Target, an HMA domain-containing protein from Corynebacterium: MQKTYTLHGTLNDFSRENLITQVSELPGMQGAELAQSEKASNEWTLEVTGELISDEWIEGTVESAGLVVNEDD

Starting antibody Fv, numbered sequentially along each chain: VH: QVQLVESGGGVVQPGRSLRLSCAASGFTISDYVIHWVRQAPGKGLEWVAVMDGIIDYTDYVDSVKGRFTISRDNSKNTLYLQMNRLRAEDTAVYYCARKDTRSKDTDSPPPSGGKFVWGQGTTVTVSS VL: DIQMTQSPSSLSASVGDRVTITCRASQGVSRGLGWYQQKPGKAPKRLIYAADKLDSGVPSRFSGSGSGTEFTLTISSVQPEDFVTYYCLQRHFVILTFGGGTKVEIK

The two are predicted to dock like this:
């Protein structure tokens, strides 16, 4: 299955790669892709692929990287 | 309608056991993260345990590790908290709470009352 | 486990007063800190998420601030319905830690 999360915050290149790695290592994950918004440098799209996807583990990992998950769309 | 109903509370002596139930309706418990939270008389809220039903993960507050066990019966859509070797400090109203998150896979707005859906609670009293 | 020390445990205020409530974590925490309001006999309601973000439908008199180990909820002008109990809640993945609570009472 796939899920998409909209994130807010700033990342440097090291932190970006670290976030992708940390998400990919969560239970049930198969991969993650992170794209910076063309509209705003502090907006990101995180796409995760996995057999099992828990929002709480994704949100926790994102928040540990200093970002927040946008709950309003 | 999303609902959680706790049961199984009672009055017991220290050292005894109780099993609490959290019966869910309107959603499938294996698709959600569900917590046990307690509130002692006149005191604040205390997190007790979690079941992440999606990845089959459980964890507990240190004060109950080794004494409390969270489990589920998916055929009954019910979460359980087995409480062994009960102590006076375990006296509280016990709530189950489901994290209510906005998913891009649903058109329904989240239930009112914040980001958790709470049960009404069940009272556990541990006294000699 | 992370411990959250919330202060004060109670306070008295008049309608229109500015109220400040503080939570201190035993170690540095991520931005997974929220503020909740609980009215008697009701389930807690989230006011603030991610330390400083106002939940939808929550009056703008509520605000959150802080990072690391110290976090603050502010009510800029207390209203009659605000004389209830408040909790901070730290989320670290699926583990939750509540502060001890602050009862805001009418003076």
């Amino acid at each position: 299955m796939q899920k998409t999360y909209t994130l807010h915050g700033t990342l440097n290149d090291f932190s970006r790669e670290n976030l992708i790695t940390q998400v990919s290592e969560l239970p049930g994950m198969q991969g993650a892709e992170l794209a910076q918004s063309e509209k705003a440098s502090n907006e990101w799209t995180l796409e995760v692929t996995g057999e099992l996807i828990s929002d709480e583990w994704i949100e926790g990992t994102v928040e540990s990287a200093g970002l927040v998950v946008n709950e309003d769309d | 309608q999303v609902q959680l109903v706790e049961s199984g509370g009672g009055v017991v002596q220290p050292g005894r056991s109780l099993r609490l139930s959290c019966a869910a309706s309107g959603f499938t418990i294996s698709d959600y993260v569900i917590h046990w939270v307690r509130q002692a008389p006149g005191k604040g809220l205390e997190w007790v345990a979690v079941m992440d039903g999606i990845i089959d993960y459980t964890d507990y507050v240190d004060s109950v590790k080794g004494r409390f066990t969270i489990s589920r019966d998916n055929s009954k859509n019910t979460l359980y908290l087995q409480m062994n070797r009960l102590r006076a400090e375990d006296t509280a109203v016990y709530y189950c709470a489901r994290k209510d998150t906005r998913s891009k896979d649903t058109d329904s707005p989240p239930p009112s009352g914040g980001k958790f859906v709470w049960g009404q609670g069940t009272t556990v009293t541990v006294s000699s | 486990d992370i411990q959250m020390t919330q202060s004060p445990s109670s306070l008295s205020a008049s309608v229109g007063d500015r109220v400040t409530i503080t939570c201190r974590a035993s170690q540095g925490v991520s931005r997974g800190l929220g503020w909740y309001q609980q009215k008697p006999g009701k389930a807690p309601k989230r006011l603030i998420y991610a330390a400083d973000k106002l939940d939808s439908g929550v009056p703008s008199r509520f605000s959150g601030s802080g990072s690391g180990t110290e976090f603050t909820l502010t009510i800029s002008s207390v209203q009659p319905e605000d004389f209830v109990t408040y909790y901070c809640l730290q989320r670290h993945f699926v583990i939750l830690t509540f502060g001890g609570g602050t009862k805001v009472e009418i003076k």

Every structure and outcome here is a computed prediction, not a laboratory measurement.

## Mutant 1

What do heavy K99L and light Y49S do to the starting design?

They are expected to reduce affinity. Heavy Lys99, in CDR-H3, forms salt bridges with target Glu56 and Glu59, which uncharged leucine cannot replace, while light framework Tyr49 only grazes target Glu71. The lost charge is the likelier cause, but no reliable pose emerges.

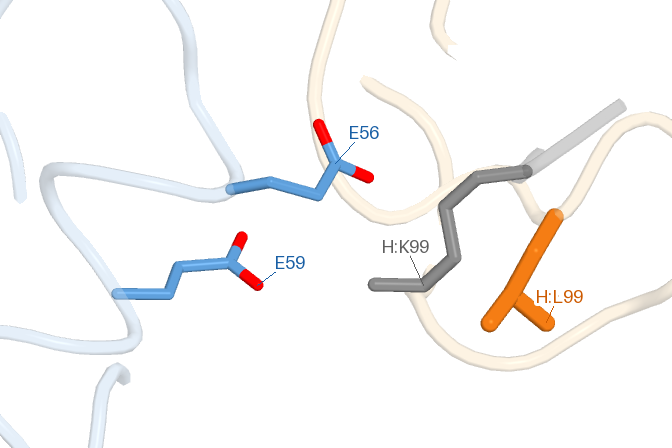
Heavy K99L overlaid on the earlier pose near Glu56 and Glu59, with the old side chain gray, the new orange and target residues blue. Each close-up shows one of several predicted models, with close polar atoms joined by dashes; a bond that most other predictions lack is treated as absent in the text.

## Mutant 2

How do heavy V33N and light Y49I fare?

The mutant underperforms in silico. Heavy Val33, in CDR-H1, rests against target Glu56, and polar asparagine may suit that spot less well. With placement uncertain, neither mutation can be singled out.

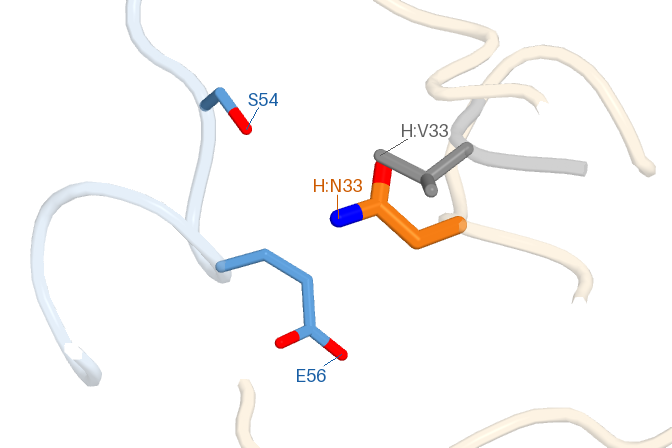
Heavy V33N near target Ser54 and Glu56.

## Mutant 3

What follows from heavy D105G with light Y49T?

Predicted affinity stays about level, so the start remains the running best. Heavy Gly105 brushes target Gln2, where aspartate had no steady contact, and light Thr49 grazes target Glu71 as tyrosine did. Both positions seem peripheral in this design.

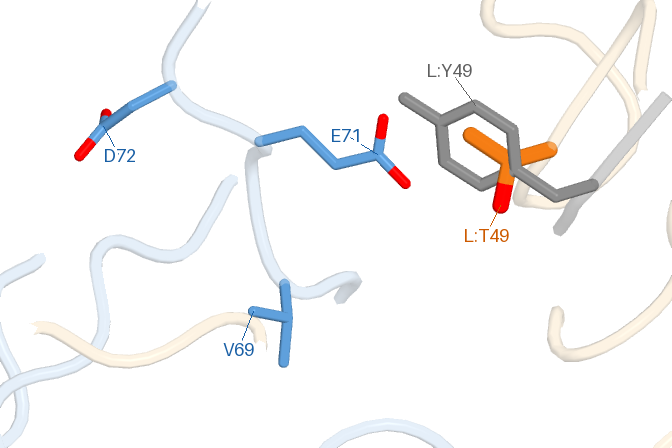
Light Y49T near target Val69, Glu71 and Asp72.

## Mutant 4

What happens with light K53Y and R91K?

This pair outperforms in silico and becomes the running best. Light Tyr53, in CDR-L2, lies against target Val68 as lysine did, perhaps a better nonpolar match. In CDR-L3, light Lys91 keeps the salt bridge to target Glu59 and trades Glu63 for Glu56. The pose shifts, adding hydrogen bonds from heavy Arg102's backbone to target Asp55 and from light Tyr49 to target Glu71's backbone. Either mutation could be responsible.

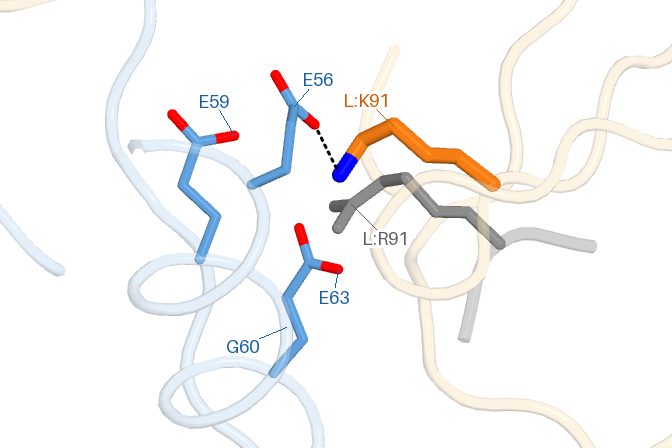
Light R91K near target Glu56, Glu59 and Glu63.

## Mutant 5

How do light S56E and F93H compare with the running best?

Affinity is expected to fall. Light position 56 makes no steady contact either way. Light Phe93, in CDR-L3, covers target Trp57 and Gly60, whereas the more polar histidine meets Leu26 and Trp57. The shifted pose also loses heavy Lys99's salt bridge to target Glu56.

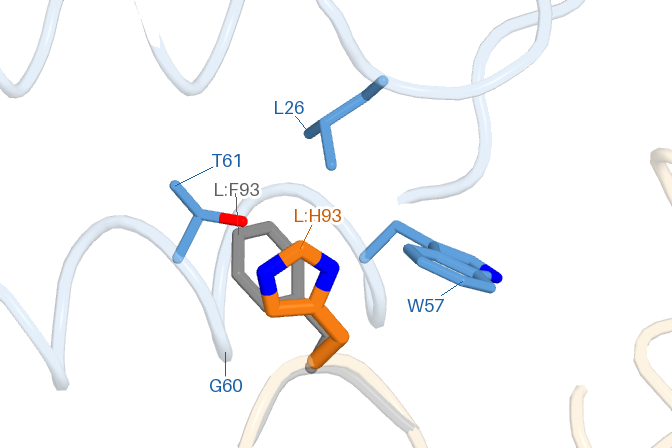
Light F93H near target Leu26, Trp57 and Gly60, with the old binder overlaid on the new pose.

## Mutant 6

What about heavy V33D and R102G?

They underperform badly in silico, with no dependable pose. Heavy Asp33 would put a negative charge beside target Glu56, and glycine removes the heavy Arg102 side chain that lies against target Tyr5 and Glu71 and hydrogen bonds to Asn70's backbone. Both could contribute.

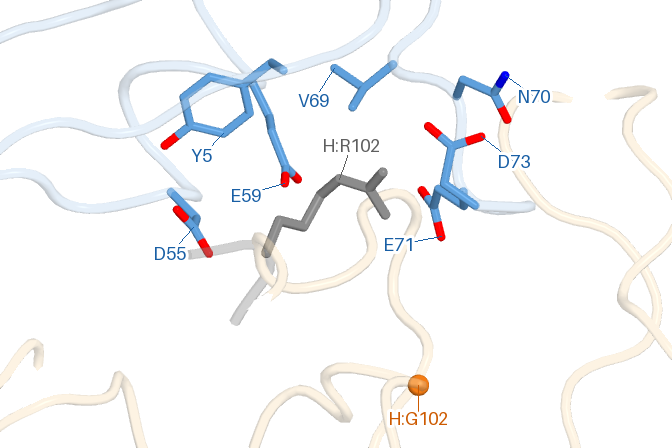
Heavy R102G overlaid on the earlier pose, near target Tyr5, Asp55, Asn70 and Glu71.

## Mutant 7

What is the effect of light L54I and F93L?

The pair is expected to reduce affinity. Light position 54 stays off the interface, and light Leu93 still touches target Trp57 and Gly60, though perhaps less snugly than a flat ring. As the pose moves, heavy Arg102 and light Tyr49 lose their packing and hydrogen bond, respectively, at target Glu71.

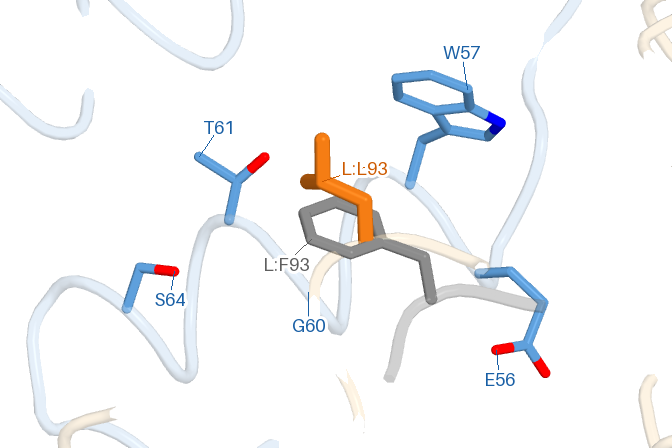
Light F93L near target Trp57, Gly60 and Thr61.

## Mutant 8

Where do heavy R102P and G114N leave the design?

It underperforms in silico. Heavy Pro102 only skims target Asp55, lacking both arginine's reach and a backbone NH to donate a hydrogen bond. Heavy Asn114 loses glycine's faint contact with target Glu71, probably the smaller loss.

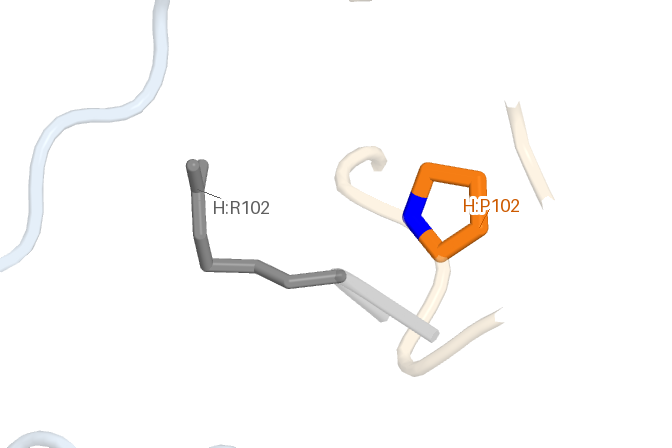
Heavy R102P, with the old binder overlaid on the new pose and no target residue near enough to draw.

## Mutant 9

How do heavy D52Q and T101H perform?

They are expected to reduce affinity sharply, and no credible pose remains. Heavy Asp52, in CDR-H2, hydrogen bonds to target Ser54 and Trp57, and heavy Thr101 to target Lys3 and Asp55. Larger side chains with different bonding groups may disrupt both sets.

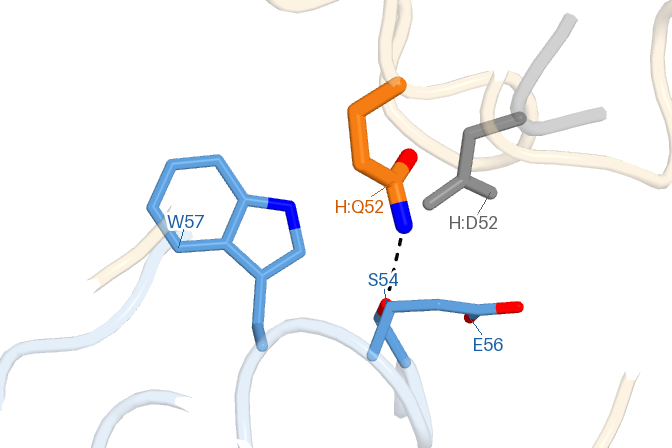
Heavy D52Q near target Ser54, Glu56 and Trp57.

## Mutant 10

What comes of heavy G113E with light F93P?

In silico, the mutant underperforms. Heavy Glu113 gives up glycine's marginal contact with target Glu71, possibly through repulsion. Light Pro93 still meets target Trp57 and Gly60 but offers less surface, and the altered pose breaks heavy Lys99's salt bridge to target Glu56.

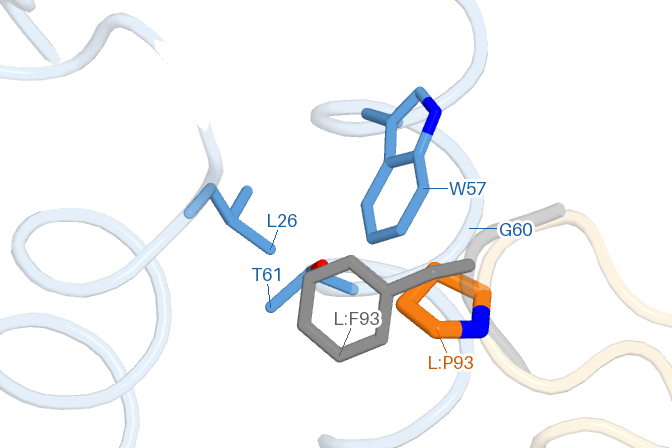
Light F93P near target Trp57 and Gly60, with the old binder overlaid on the new pose.

## Mutant 11

What do light S30N and F93Y bring?

Lower affinity is expected. In CDR-L1, light Asn30 swaps serine's contact with target Glu63 for a hydrogen bond to Ser64's backbone. Light Tyr93 keeps target Trp57 but touches Thr61 instead of Gly60. Its hydroxyl may displace the ring, although the contacts give no clear explanation.

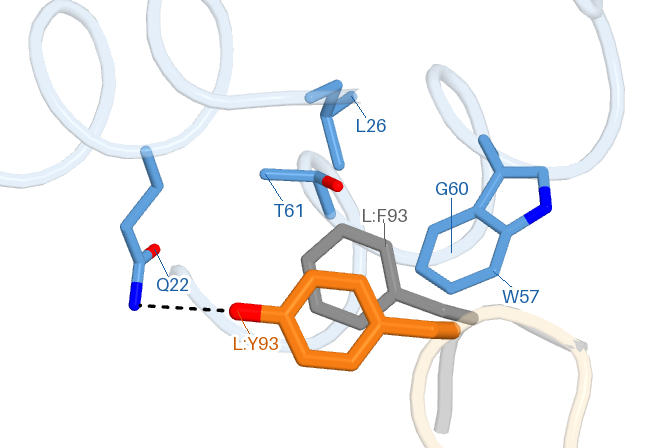
Light F93Y near target Trp57, Gly60 and Thr61, with the old binder overlaid on the new pose.

## Mutant 12

How does the design respond to heavy S103Q and D105H?

It performs about the same in silico, and mutant 4 remains the running best. The original CDR-H3 residues only brush target Gln2, Lys3 and Asp55, and their replacements make no steady contact, so little seems at stake.

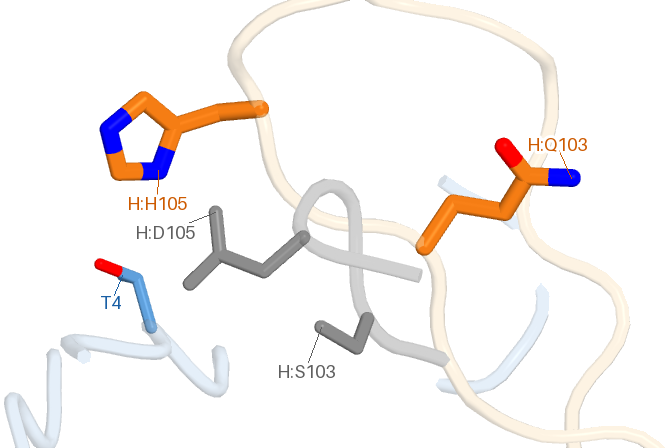
Heavy S103Q and D105H near target Thr4, with the old binder overlaid on the new pose.

## Mutant 13

What results from heavy K99R and light L33F?

They are expected to enhance affinity, and both are carried forward. Heavy Lys99 bridges only to target Glu56 in mutant 4, whereas arginine's broad charged group reaches Glu56, Glu59 and Glu71 in a shifted pose. That plausibly explains the gain, though light Phe33, with no steady target contact, could help indirectly.

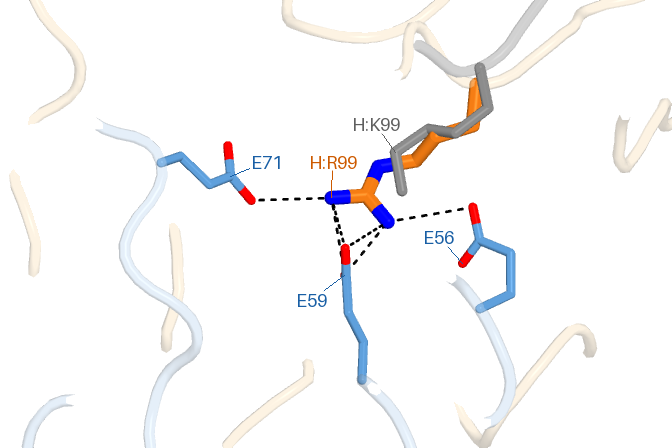
Heavy K99R near target Glu56, Glu59 and Glu71.

## Mutant 14

How do light R31K and F93T measure up?

They underperform the running best in silico. Light Lys31 keeps arginine's contacts with target Glu63 and Gly66, adding Val68 and a backbone hydrogen bond to Glu63. Light Thr93 retains target Trp57 and Gly60 but loses Thr61. Every replacement of light Phe93 so far accompanies a decline, suggesting its ring matters, though none is tested alone.

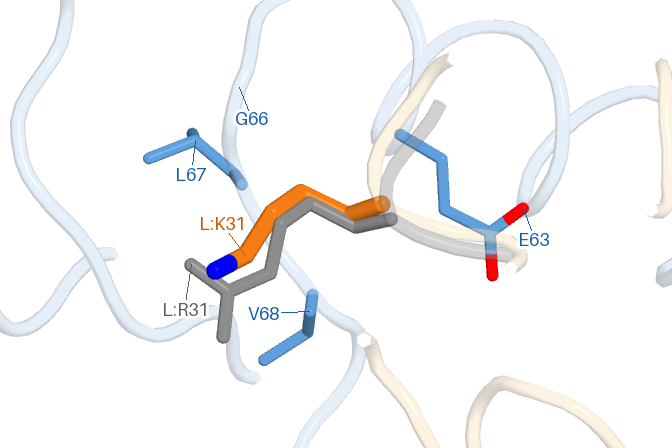
Light R31K near target Glu63, Gly66 and Val68.

## Mutant 15

What happens with heavy D52N and light S30A?

A large drop in affinity is expected, and the binder cannot be placed with confidence. Light Ser30 merely leans on target Glu63, while heavy Asp52 hydrogen bonds to target Ser54 and Trp57. Asparagine keeps aspartate's size without its charge, so, with mutant 9, this hints that the carboxylate matters.

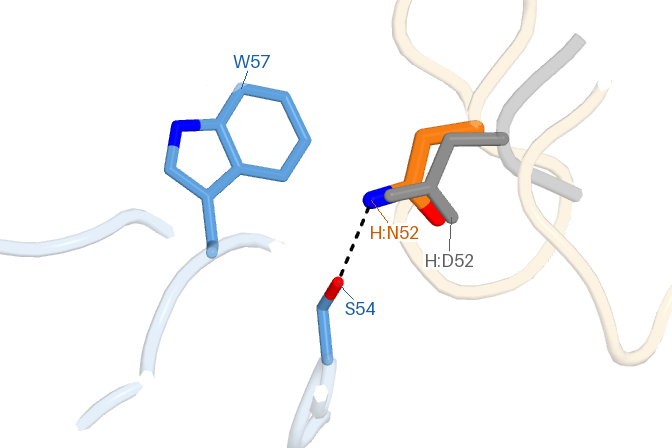
Heavy D52N near target Ser54 and Trp57.

## Mutant 16

How do light S30L and V94I turn out?

The mutant underperforms in silico. Light Leu30 moves from target Glu63 to Ala65 and Gly66, while light Ile94 keeps valine's contacts with target Glu56 and Trp57. The added bulk may unsettle neighbors, since target Trp57 loses both its hydrogen bond to heavy Asp52 and its contact with light Phe93.

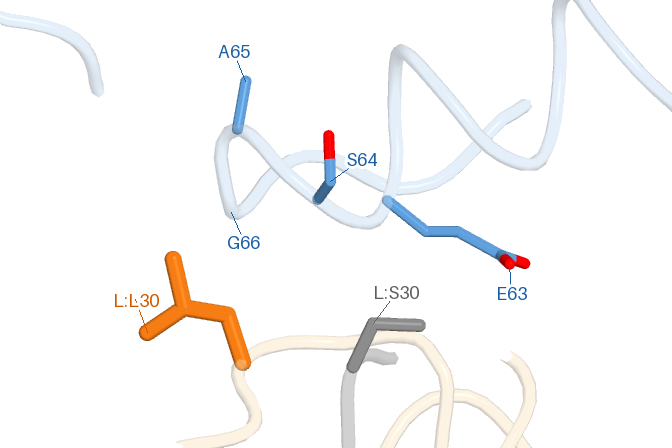
Light S30L near target Glu63, Ala65 and Gly66.

## Mutant 17

What do heavy D52E and D100H do?

They are expected to enhance affinity, giving a new running best. Heavy Glu52 keeps the carboxylate and the hydrogen bond to target Ser54, and now packs against Trp57 instead of hydrogen bonding to it. Heavy position 100 makes no steady contact either way, but removing its negative charge may suit this acidic target. The two effects cannot be separated.

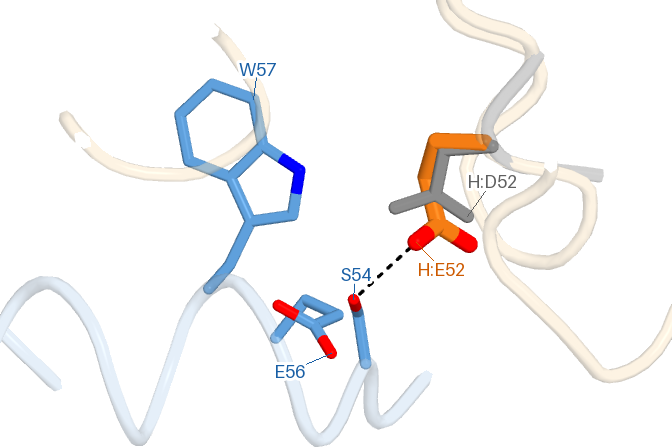
Heavy D52E near target Ser54, Glu56 and Trp57.

## What the target wants

Mutant 17 is the overall best, carrying heavy D52E, K99R and D100H and light L33F, K53Y and R91K. It far outperforms the start in silico, with a moderately confident interface.

Final sequence: VH: QVQLVESGGGVVQPGRSLRLSCAASGFTISDYVIHWVRQAPGKGLEWVAVMEGIIDYTDYVDSVKGRFTISRDNSKNTLYLQMNRLRAEDTAVYYCARRHTRSKDTDSPPPSGGKFVWGQGTTVTVSS VL: DIQMTQSPSSLSASVGDRVTITCRASQGVSRGFGWYQQKPGKAPKRLIYAADYLDSGVPSRFSGSGSGTEFTLTISSVQPEDFVTYYCLQKHFVILTFGGGTKVEIK

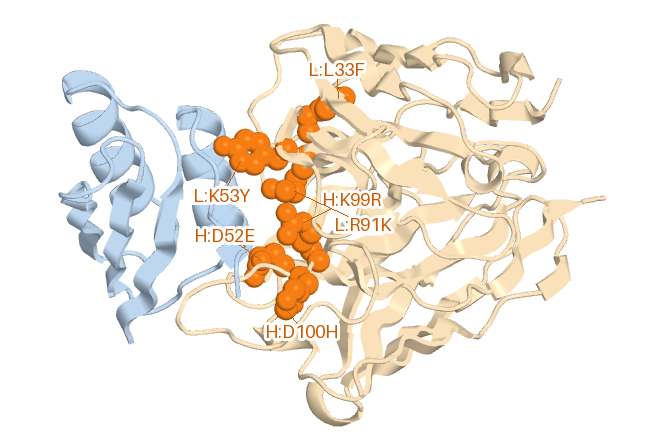
The final complex, with the target pale blue, the binder pale orange and side chains that differ from the start as orange spheres.

The predictions favor positive charge facing the target's acidic helix: heavy Arg99 pairs with target Glu56 and Glu59, and light Lys91 with target Glu59 and Glu63. Heavy Lys115 and light Arg46 add salt bridges to target Glu71.

Around target Trp57, they favor nonpolar and aromatic packing from heavy Ile55 and Tyr57 and light Phe93 and Val94. Beside target Ser54 they favor a carboxylate at heavy 52, with glutamate in the best design.

Because all mutations come in pairs, the cautions are inferences: avoid neutral amides at heavy 52, loss of charge at heavy 99, polar or acidic residues at heavy 33, replacing light Phe93, and enlarging light Ser30. Glycine and proline at heavy 102 are also disfavored, although Arg102 is not among the final contacts.